The target is 7,8-dihydroneopterin aldolase from Legionellales.

Target sequence: MDTLHIKALNVSTKIGVYAWEQRINQQLLIDISIETDISACEDDLSKTIDYAALCETVTHFVEANSFQLIETVANEVAQLIQQQFKVAQITVAVSKPHAVKNAGTIQVIVRR

Starting binder sequence: GVSIAEAARIFARLIRDERFKRAATNPEMQSFLERARRDPDLQRQFVNAVLEPDPAQRRNEQEIHEFVQELLRRQ

This is the structural model for those sequences.
């Protein structure tokens, strides 16, 4: 089984439980891993996952909404991709860089 | 909301004020403030964000809101 891996998709959204956080834009980084069979694509976009469309779909979804928890972002991105791109197994990781002073990033990983 | 110049003046007063320092203990706010120190757009975003009252009436966030309101009145 092969993997399509999208690393560090950069999105800007309102994220956090505090009112001030809901009034500013903050960066999230999204990693997406999709199990797929690459051998069947025949160099034909219609026979594989359109990763450009996938990235656009995820970006528009996250940036059009606001969220309190990165756990919610991870869950909803995974559901969105499974529903729109017919994928069976997906891992979505959402990172909030600089969310805590002493940590480089805080990351939540969802497997579906 | 306030202009970039107004926000910079308010931001400079806020980060040096002991009352603000005691109220601004939220780690995510502290991280944002570090990034904002040399970024006027982030300073304006922060000042505008705290100008509105905290709808949940959280003590520290409400104190920050009230202090920013006080600083605006004194100008």
């Amino acid at each position: 089984m092969d993997t399509l891996h999208i690393k560090a998709l950069n999105v800007s959204t309102k994220i956090g439980v505090y009112a001030w956080e809901q009034r500013i834009n903050q960066q999230l980084l999204i990693d997406i891993s999709i199990e797929t069979d690459i051998s069947a694509c025949e160099d034909d976009l219609s026979k594989t996952i359109d990763y450009a469309a996938l990235c656009e779909t995820v970006t528009h979804f996250v940036e059009a909404n606001s969220f309190q928890l990165i756990e919610t972002v991870a869950n909803e991105v995974a559901q969105l991709i499974q529903q729109q791109f017919k994928v069976a197994q997906i891992t979505v990781a959402v990172s909030k860089p600089h969310a805590v002073k002493n940590a480089g990033t805080i990351q939540v990983i969802v497997r579906r | 909301g306030v202009s970039i110049a107004e926000a910079a003046r308010i931001f400079a007063r806020l980060i040096r004020d002991e009352r603000f320092k005691r109220a601004a203990t939220n780690p995510e706010m502290q991280s944002f403030l570090e990034r904002a120190r040399r970024d006027p757009d982030l300073q304006r975003q922060f000042v505008n964000a705290v100008l509105e009252p905290d709808p949940a009436q959280r003590r520290n966030e409400q104190e920050i809101h009230e202090f920013v309101q006080e600083l605006l009145r004194r100008q």

All structures and effects described here are predictions from computation, and none has been checked by experiment.

## Mutant 1: Q45G

Q45G gives a predicted loss relative to the starting design, which serves as the first baseline. Q45 lies in the binder's fourth helix and only grazes target loop residues I24 and N25. With glycine in its place, the binder has no reliable modelled position on the target, so new contacts cannot be described. The marginal contacts of Q45 hardly account for this. Glycine is a poor helix former, however, and may loosen a segment that also presents F46 and A49 to target W20.

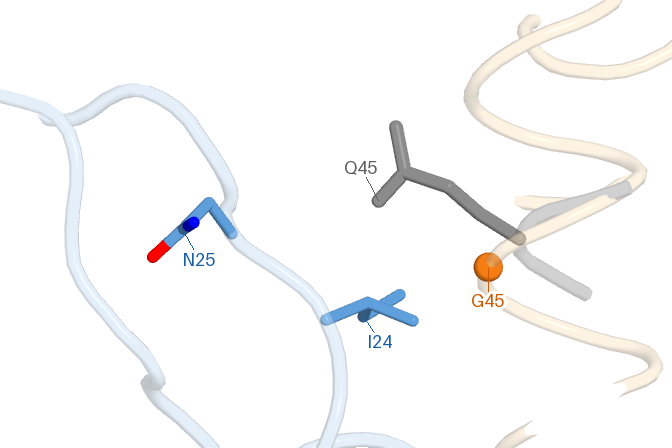
The Q45G site with target I24 and N25, showing the old side chain in gray, the new one in orange and target residues in blue. Throughout, dashed lines are the polar contacts of just the one model drawn; the text counts only contacts that most of the models share.

## Mutant 2: E52H

The modelled interaction gets weaker with E52H. In the baseline, binder loop residue E52 rests against target R23 and hydrogen bonds to it through the binder backbone. The histidine mutant yields no dependable arrangement of the complex. Histidine retains the backbone atoms needed for that bond, so the cause may lie in its bulkier ring or in the removal of a negative charge near the arginine. E52 is retained.

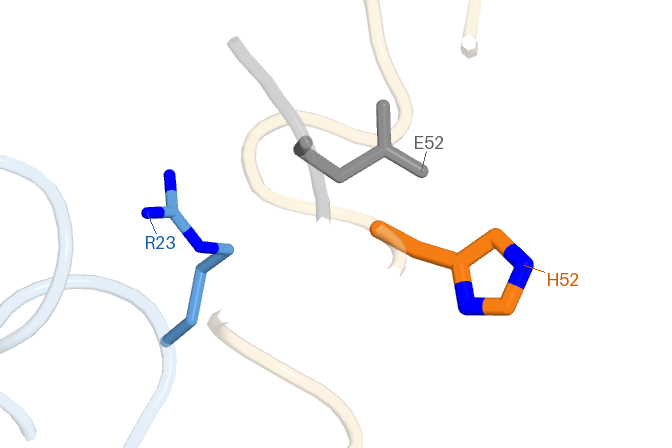
Binder mutation E52H next to target R23.

## Mutant 3: R58L

Replacing binder R58 with leucine decreases predicted affinity. From its loop, the arginine packs against target Y18 and hydrogen bonds to the backbone of target V17. How the mutant would sit on the target is uncertain. Leucine could in principle contact an aromatic ring, but its side chain is shorter and cannot donate a hydrogen bond, which suggests that reach and a polar tip both matter here.

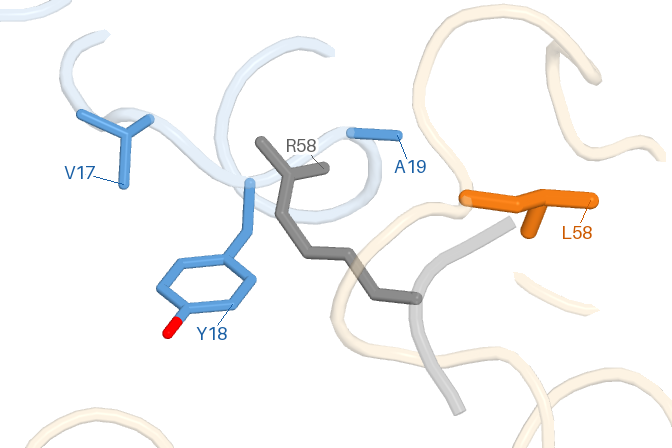
R58L overlaid on the baseline's pose, with target V17, Y18 and A19.

## Mutant 4: N26L

N26L results in a predicted loss. N26 occupies the loop just before the binder's third helix and lies against target Y18, whereas the leucine mutant cannot be placed with confidence. A greasier side chain is therefore not automatically a better partner for this tyrosine. Asparagine often caps the start of a helix, and its amide can hydrogen bond to a tyrosine hydroxyl. Leucine can do neither, which may explain the result.

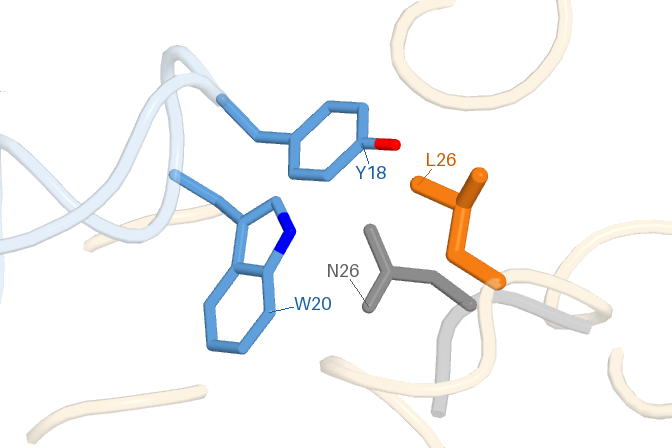
Binder position 26 in N26L, shown with target Y18 and W20.

## Mutant 5: P55D

With P55D, predicted affinity falls. Binder loop residue P55 packs against target A19 in the baseline, and no well-defined complex emerges for the aspartate mutant. Proline offers the alanine a small nonpolar surface and restricts the shape of its own loop. Aspartate probably gives up both benefits, and any attraction to nearby target R23 appears insufficient to compensate.

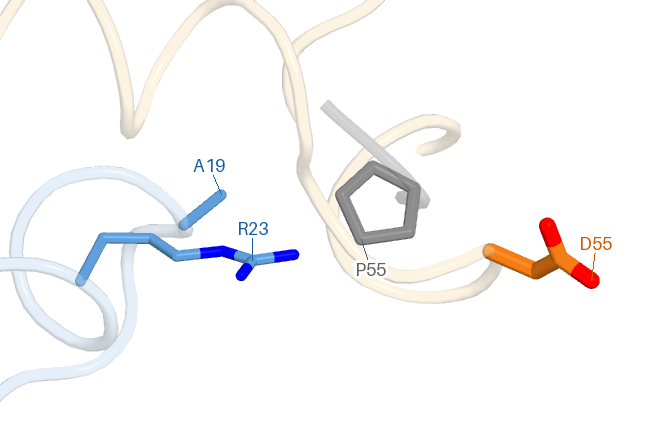
The P55D mutation alongside target A19 and R23.

## Mutant 6: F46L

F46L weakens the modelled interaction. F46, in the fourth helix, is part of a group of binder residues that surround target W20, along with M29, F32 and A49. The mutant's binding geometry is unresolved. Leucine preserves hydrophobic character but is smaller and lacks a flat ring, so the likely inference is that packing against the tryptophan depends on size and shape as well.

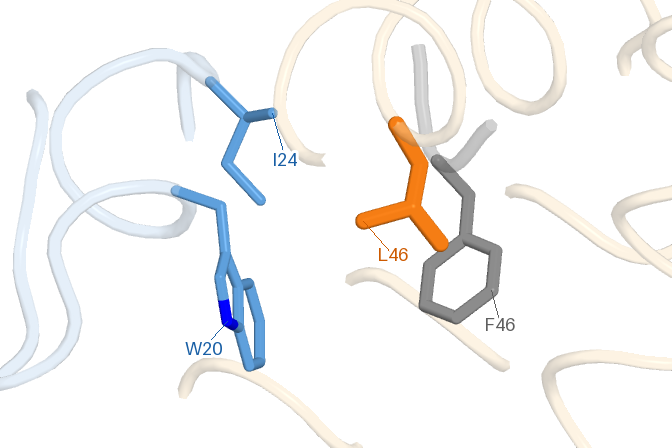
F46L in the binder, with target W20 and I24.

## Mutant 7: V50R

A predicted loss follows from V50R. V50 sits in the binder's fourth helix and makes only glancing contact with target W20. The arginine mutant has no trustworthy placement on the target. Although arginine can stack on tryptophan, here it would bring a positive charge into a largely nonpolar patch and toward target R23, either of which could be unfavorable. The starting design remains the baseline.

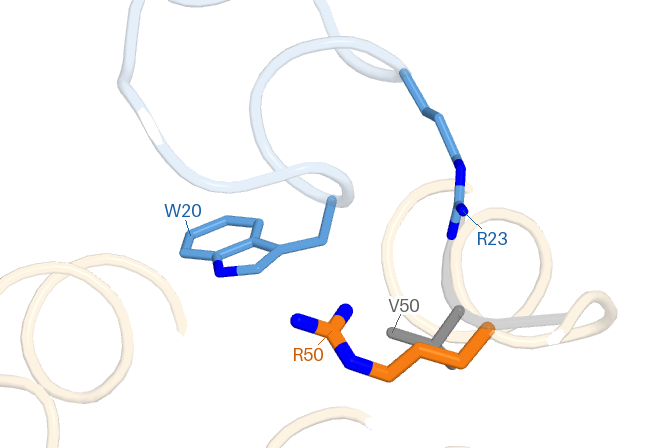
Binder mutation V50R near target W20 and R23.

## Mutant 8: V50F

V50F produces a large predicted gain. Where the valine only brushed target W20, the phenylalanine packs against it. The aromatic ring plausibly fills space that valine leaves open, and does so without the charge that arginine introduces.

Contacts also shift elsewhere. Binder Q45 now packs against target I24, binder D54 forms a salt bridge with target R23, and binder E61 hydrogen bonds to the backbone of target A19. Binder A49 and E52 give up their backbone hydrogen bonds to R23, and E52 no longer packs against it. The gain may thus reflect a resettling of the wider interface as well as the new ring contact. This mutant becomes the baseline.

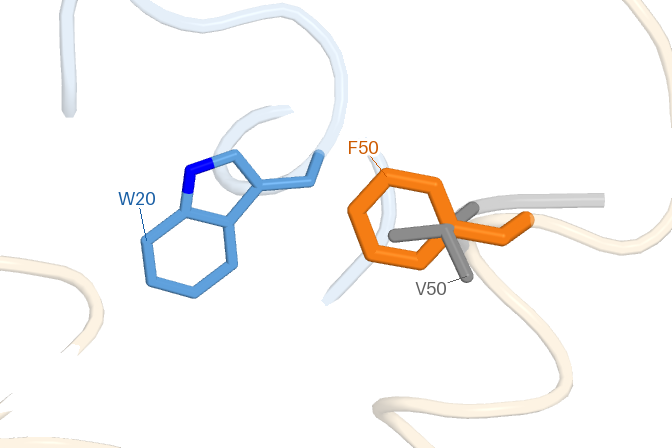
The V50F site and target W20.

## Mutant 9: E61R

Predicted affinity decreases sharply with E61R. In the current baseline, E61 of the binder's fifth helix hydrogen bonds to the backbone of target A19 and W20 and also lies against W20. With arginine, the model no longer settles on a credible complex. A carboxylate is well suited to accepting hydrogen bonds from backbone NH groups, which are typically exposed where a helix begins, as the target's does at A19. Arginine is a donor of opposite charge and presumably cannot fill that role. E61 stays.

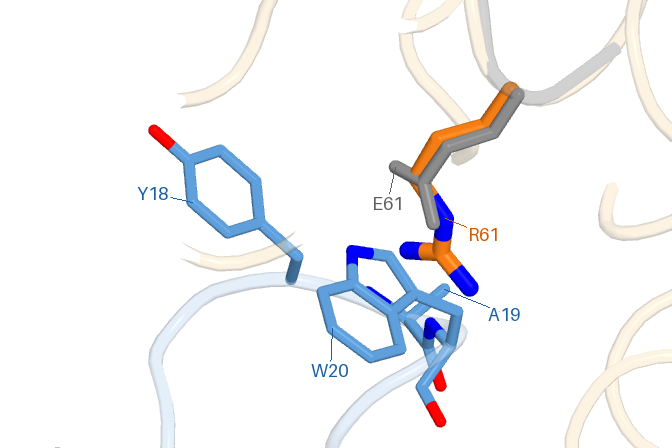
E61R superimposed on the baseline's pose, with target Y18, A19 and W20.

## Mutant 10: F32Y

The modelled interaction gets stronger with F32Y. At this position in the binder's third helix, both phenylalanine and tyrosine pack against target W20 and I24, and the added hydroxyl makes no identified hydrogen bond to the target. The local contacts therefore do not explain the gain.

Farther away, binder Q30 comes to rest against target K101, and binder E28 is no longer close to the like-charged target E21. A hydrogen bond between binder N26 and target Y18 disappears, as does the packing of binder A49 against target R23. Relief of the charge repulsion may contribute, but that effect is not isolated. F32Y joins V50F in the baseline.

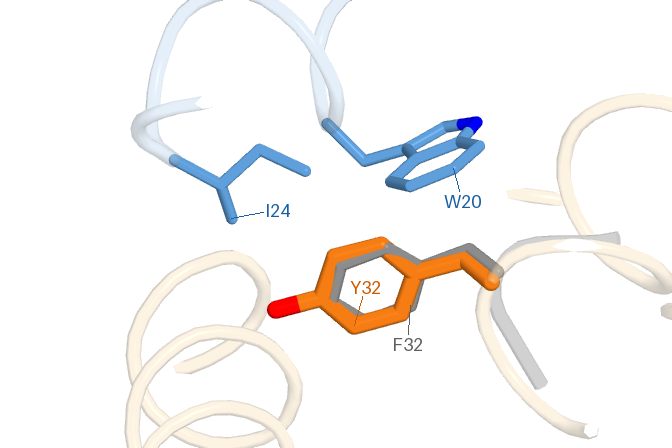
Binder mutation F32Y with target W20 and I24.

## Mutant 11: E28K

E28K increases predicted affinity. In the baseline, E28 of the binder's third helix packs against target Y18 and V100. The lysine keeps the Y18 contact, leaves V100 and forms a salt bridge with target E21. Nearby, binder N26 regains both packing and a hydrogen bond with Y18.

The charge reversal involves a trade, because K28 also lies close to the positively charged target K96. The starting design had the opposite arrangement, with E28 paired to K96 and near E21. The result suggests that pairing with E21, together with the restored N26 contacts, outweighs the repulsion from K96. E28K is carried forward with V50F and F32Y.

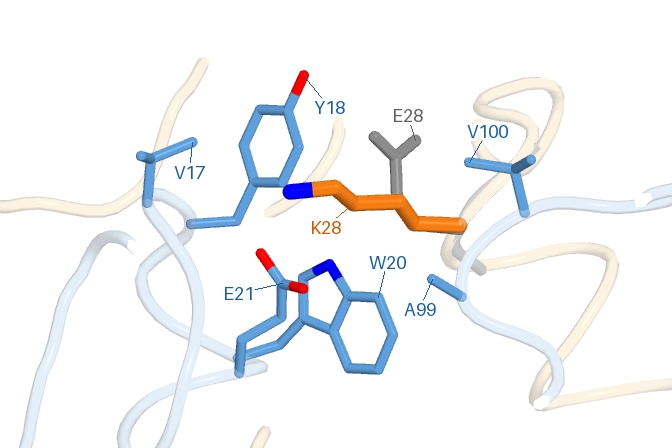
The E28K site among target V17, Y18, W20, E21, A99 and V100.

## Mutant 12: Q57F

Q57F leaves predicted affinity essentially unchanged. Binder loop residue Q57 has only slight contact with target A19. Phenylalanine packs against that alanine, but binder E61 loses its own packing there. The exchange may simply cancel out, and alanine offers a large ring little surface to cover. The mutation is not adopted.

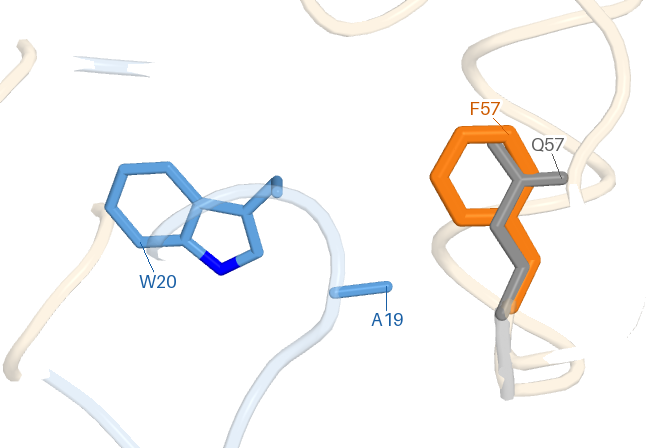
Q57F in the binder, beside target A19 and W20.

## Mutant 13: E34R

Changing binder E34 to arginine brings a predicted loss. From the third helix, the glutamate packs against target K101 and forms a salt bridge with it, whereas the arginine has no persistent contact with the target. Neighboring interactions go too: the backbone-to-backbone hydrogen bond from binder P27 to K101, the packing of binder Q30 on K101, and that of binder S31 on target V100. Placing a positive charge opposite the lysine probably pushes this target loop and the binder helix apart. The baseline keeps E34.

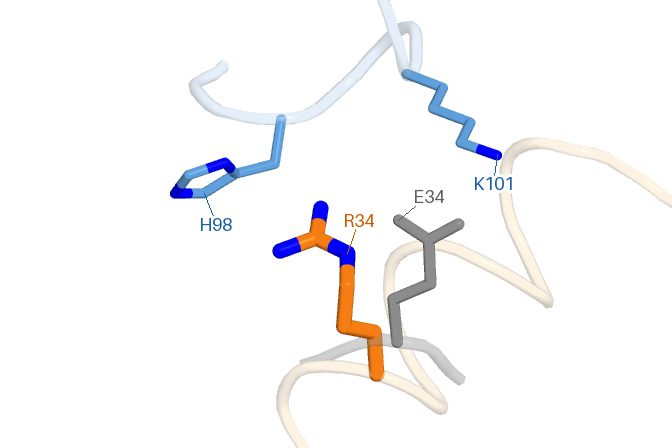
Binder mutation E34R, shown with target H98 and K101.

## Mutant 14: F50P

F50P makes the modelled interaction much weaker. The baseline's F50 packs against target W20, and the proline mutant cannot be positioned reliably. Proline removes the aromatic surface and, lacking a backbone NH, may also distort the binder's fourth helix. Of the residues examined at position 50 (valine, arginine, phenylalanine and proline), the large aromatic one is favored, and it is retained.

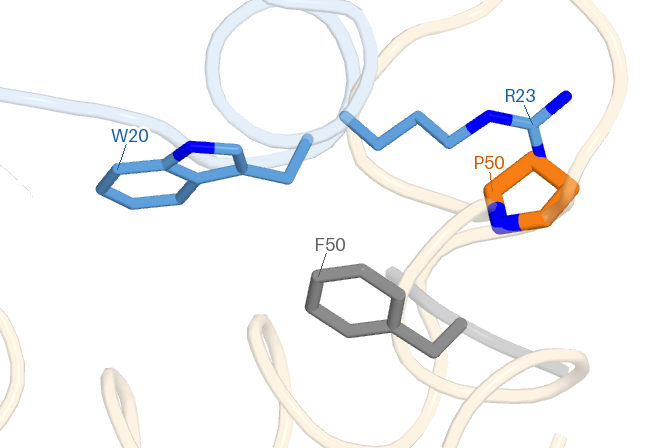
F50P laid over the baseline's pose, with target W20 and R23.

## Mutant 15: R59E

R59E has no appreciable effect on the modelled interaction. Position 59 is in the binder's fifth helix, and neither arginine nor glutamate makes lasting contact with the target. Charge reversal appears to be tolerated here because the side chain has no target partner, unlike those at positions 34 and 61. The baseline is unchanged.

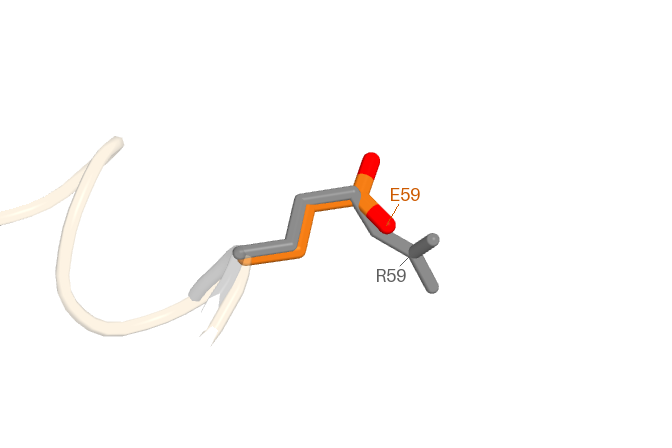
The R59E site in the binder, with no target residue near enough to be drawn.

## Mutant 16: F67L

Predicted affinity stays about level with F67L. This residue lies farther along the binder's fifth helix and has no stable target contact before or after mutation. The same substitution gives a predicted loss at position 46, which suggests that the ring matters for binding where it meets target W20. F67L is not carried forward.

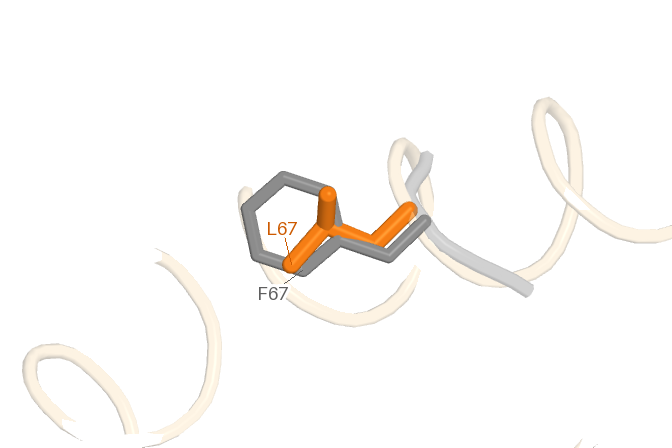
Binder mutation F67L, which has no target residue within drawing range.

## Final design and target preferences

The best design combines E28K, F32Y and V50F. It shows a large predicted gain over the starting design, and its interface is modelled with confidence.

Final binder sequence: GVSIAEAARIFARLIRDERFKRAATNPKMQSYLERARRDPDLQRQFVNAFLEPDPAQRRNEQEIHEFVQELLRRQ

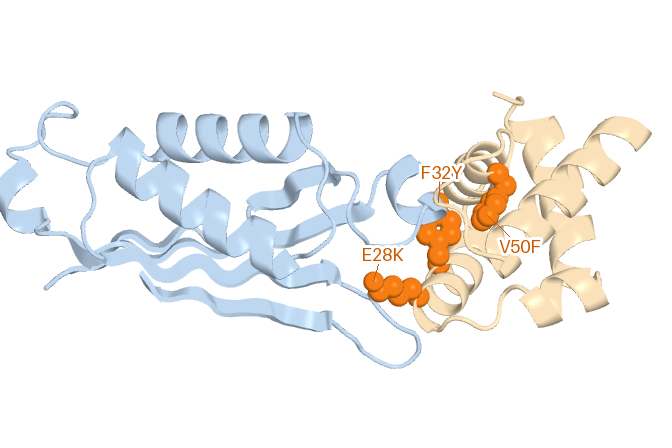
The complete final complex, with the target in pale blue, the binder in pale orange and side chains that differ from the start as orange spheres.

The predictions favor a binder built around target W20. Binder M29, Y32, F46, A49 and F50 enclose this tryptophan, with phenylalanine preferred at 46 and 50 and tyrosine at 32, which also reaches target I24.

Around that core, the predictions favor matched polar partners. Binder position 61 suits an acidic hydrogen-bond acceptor for the backbone of target A19 and W20. Lysine at 28 pairs with target E21, glutamate at 34 with K101, and aspartate at 54 with R23. Binder N26 and R58 contact target Y18, and Q45 meets I24 and N25. P27, Q30, S31 and R35 line the target loop from H98 to K101.

The predictions disfavor arginine at binder positions 34, 50 and 61, and proline at 50. In the starting design they also disfavor leucine at 26, 46 and 58, glycine at 45, histidine at 52 and aspartate at 55. An extra ring against target A19 brings no predicted benefit, and neither do the mutations away from the interface at 59 and 67.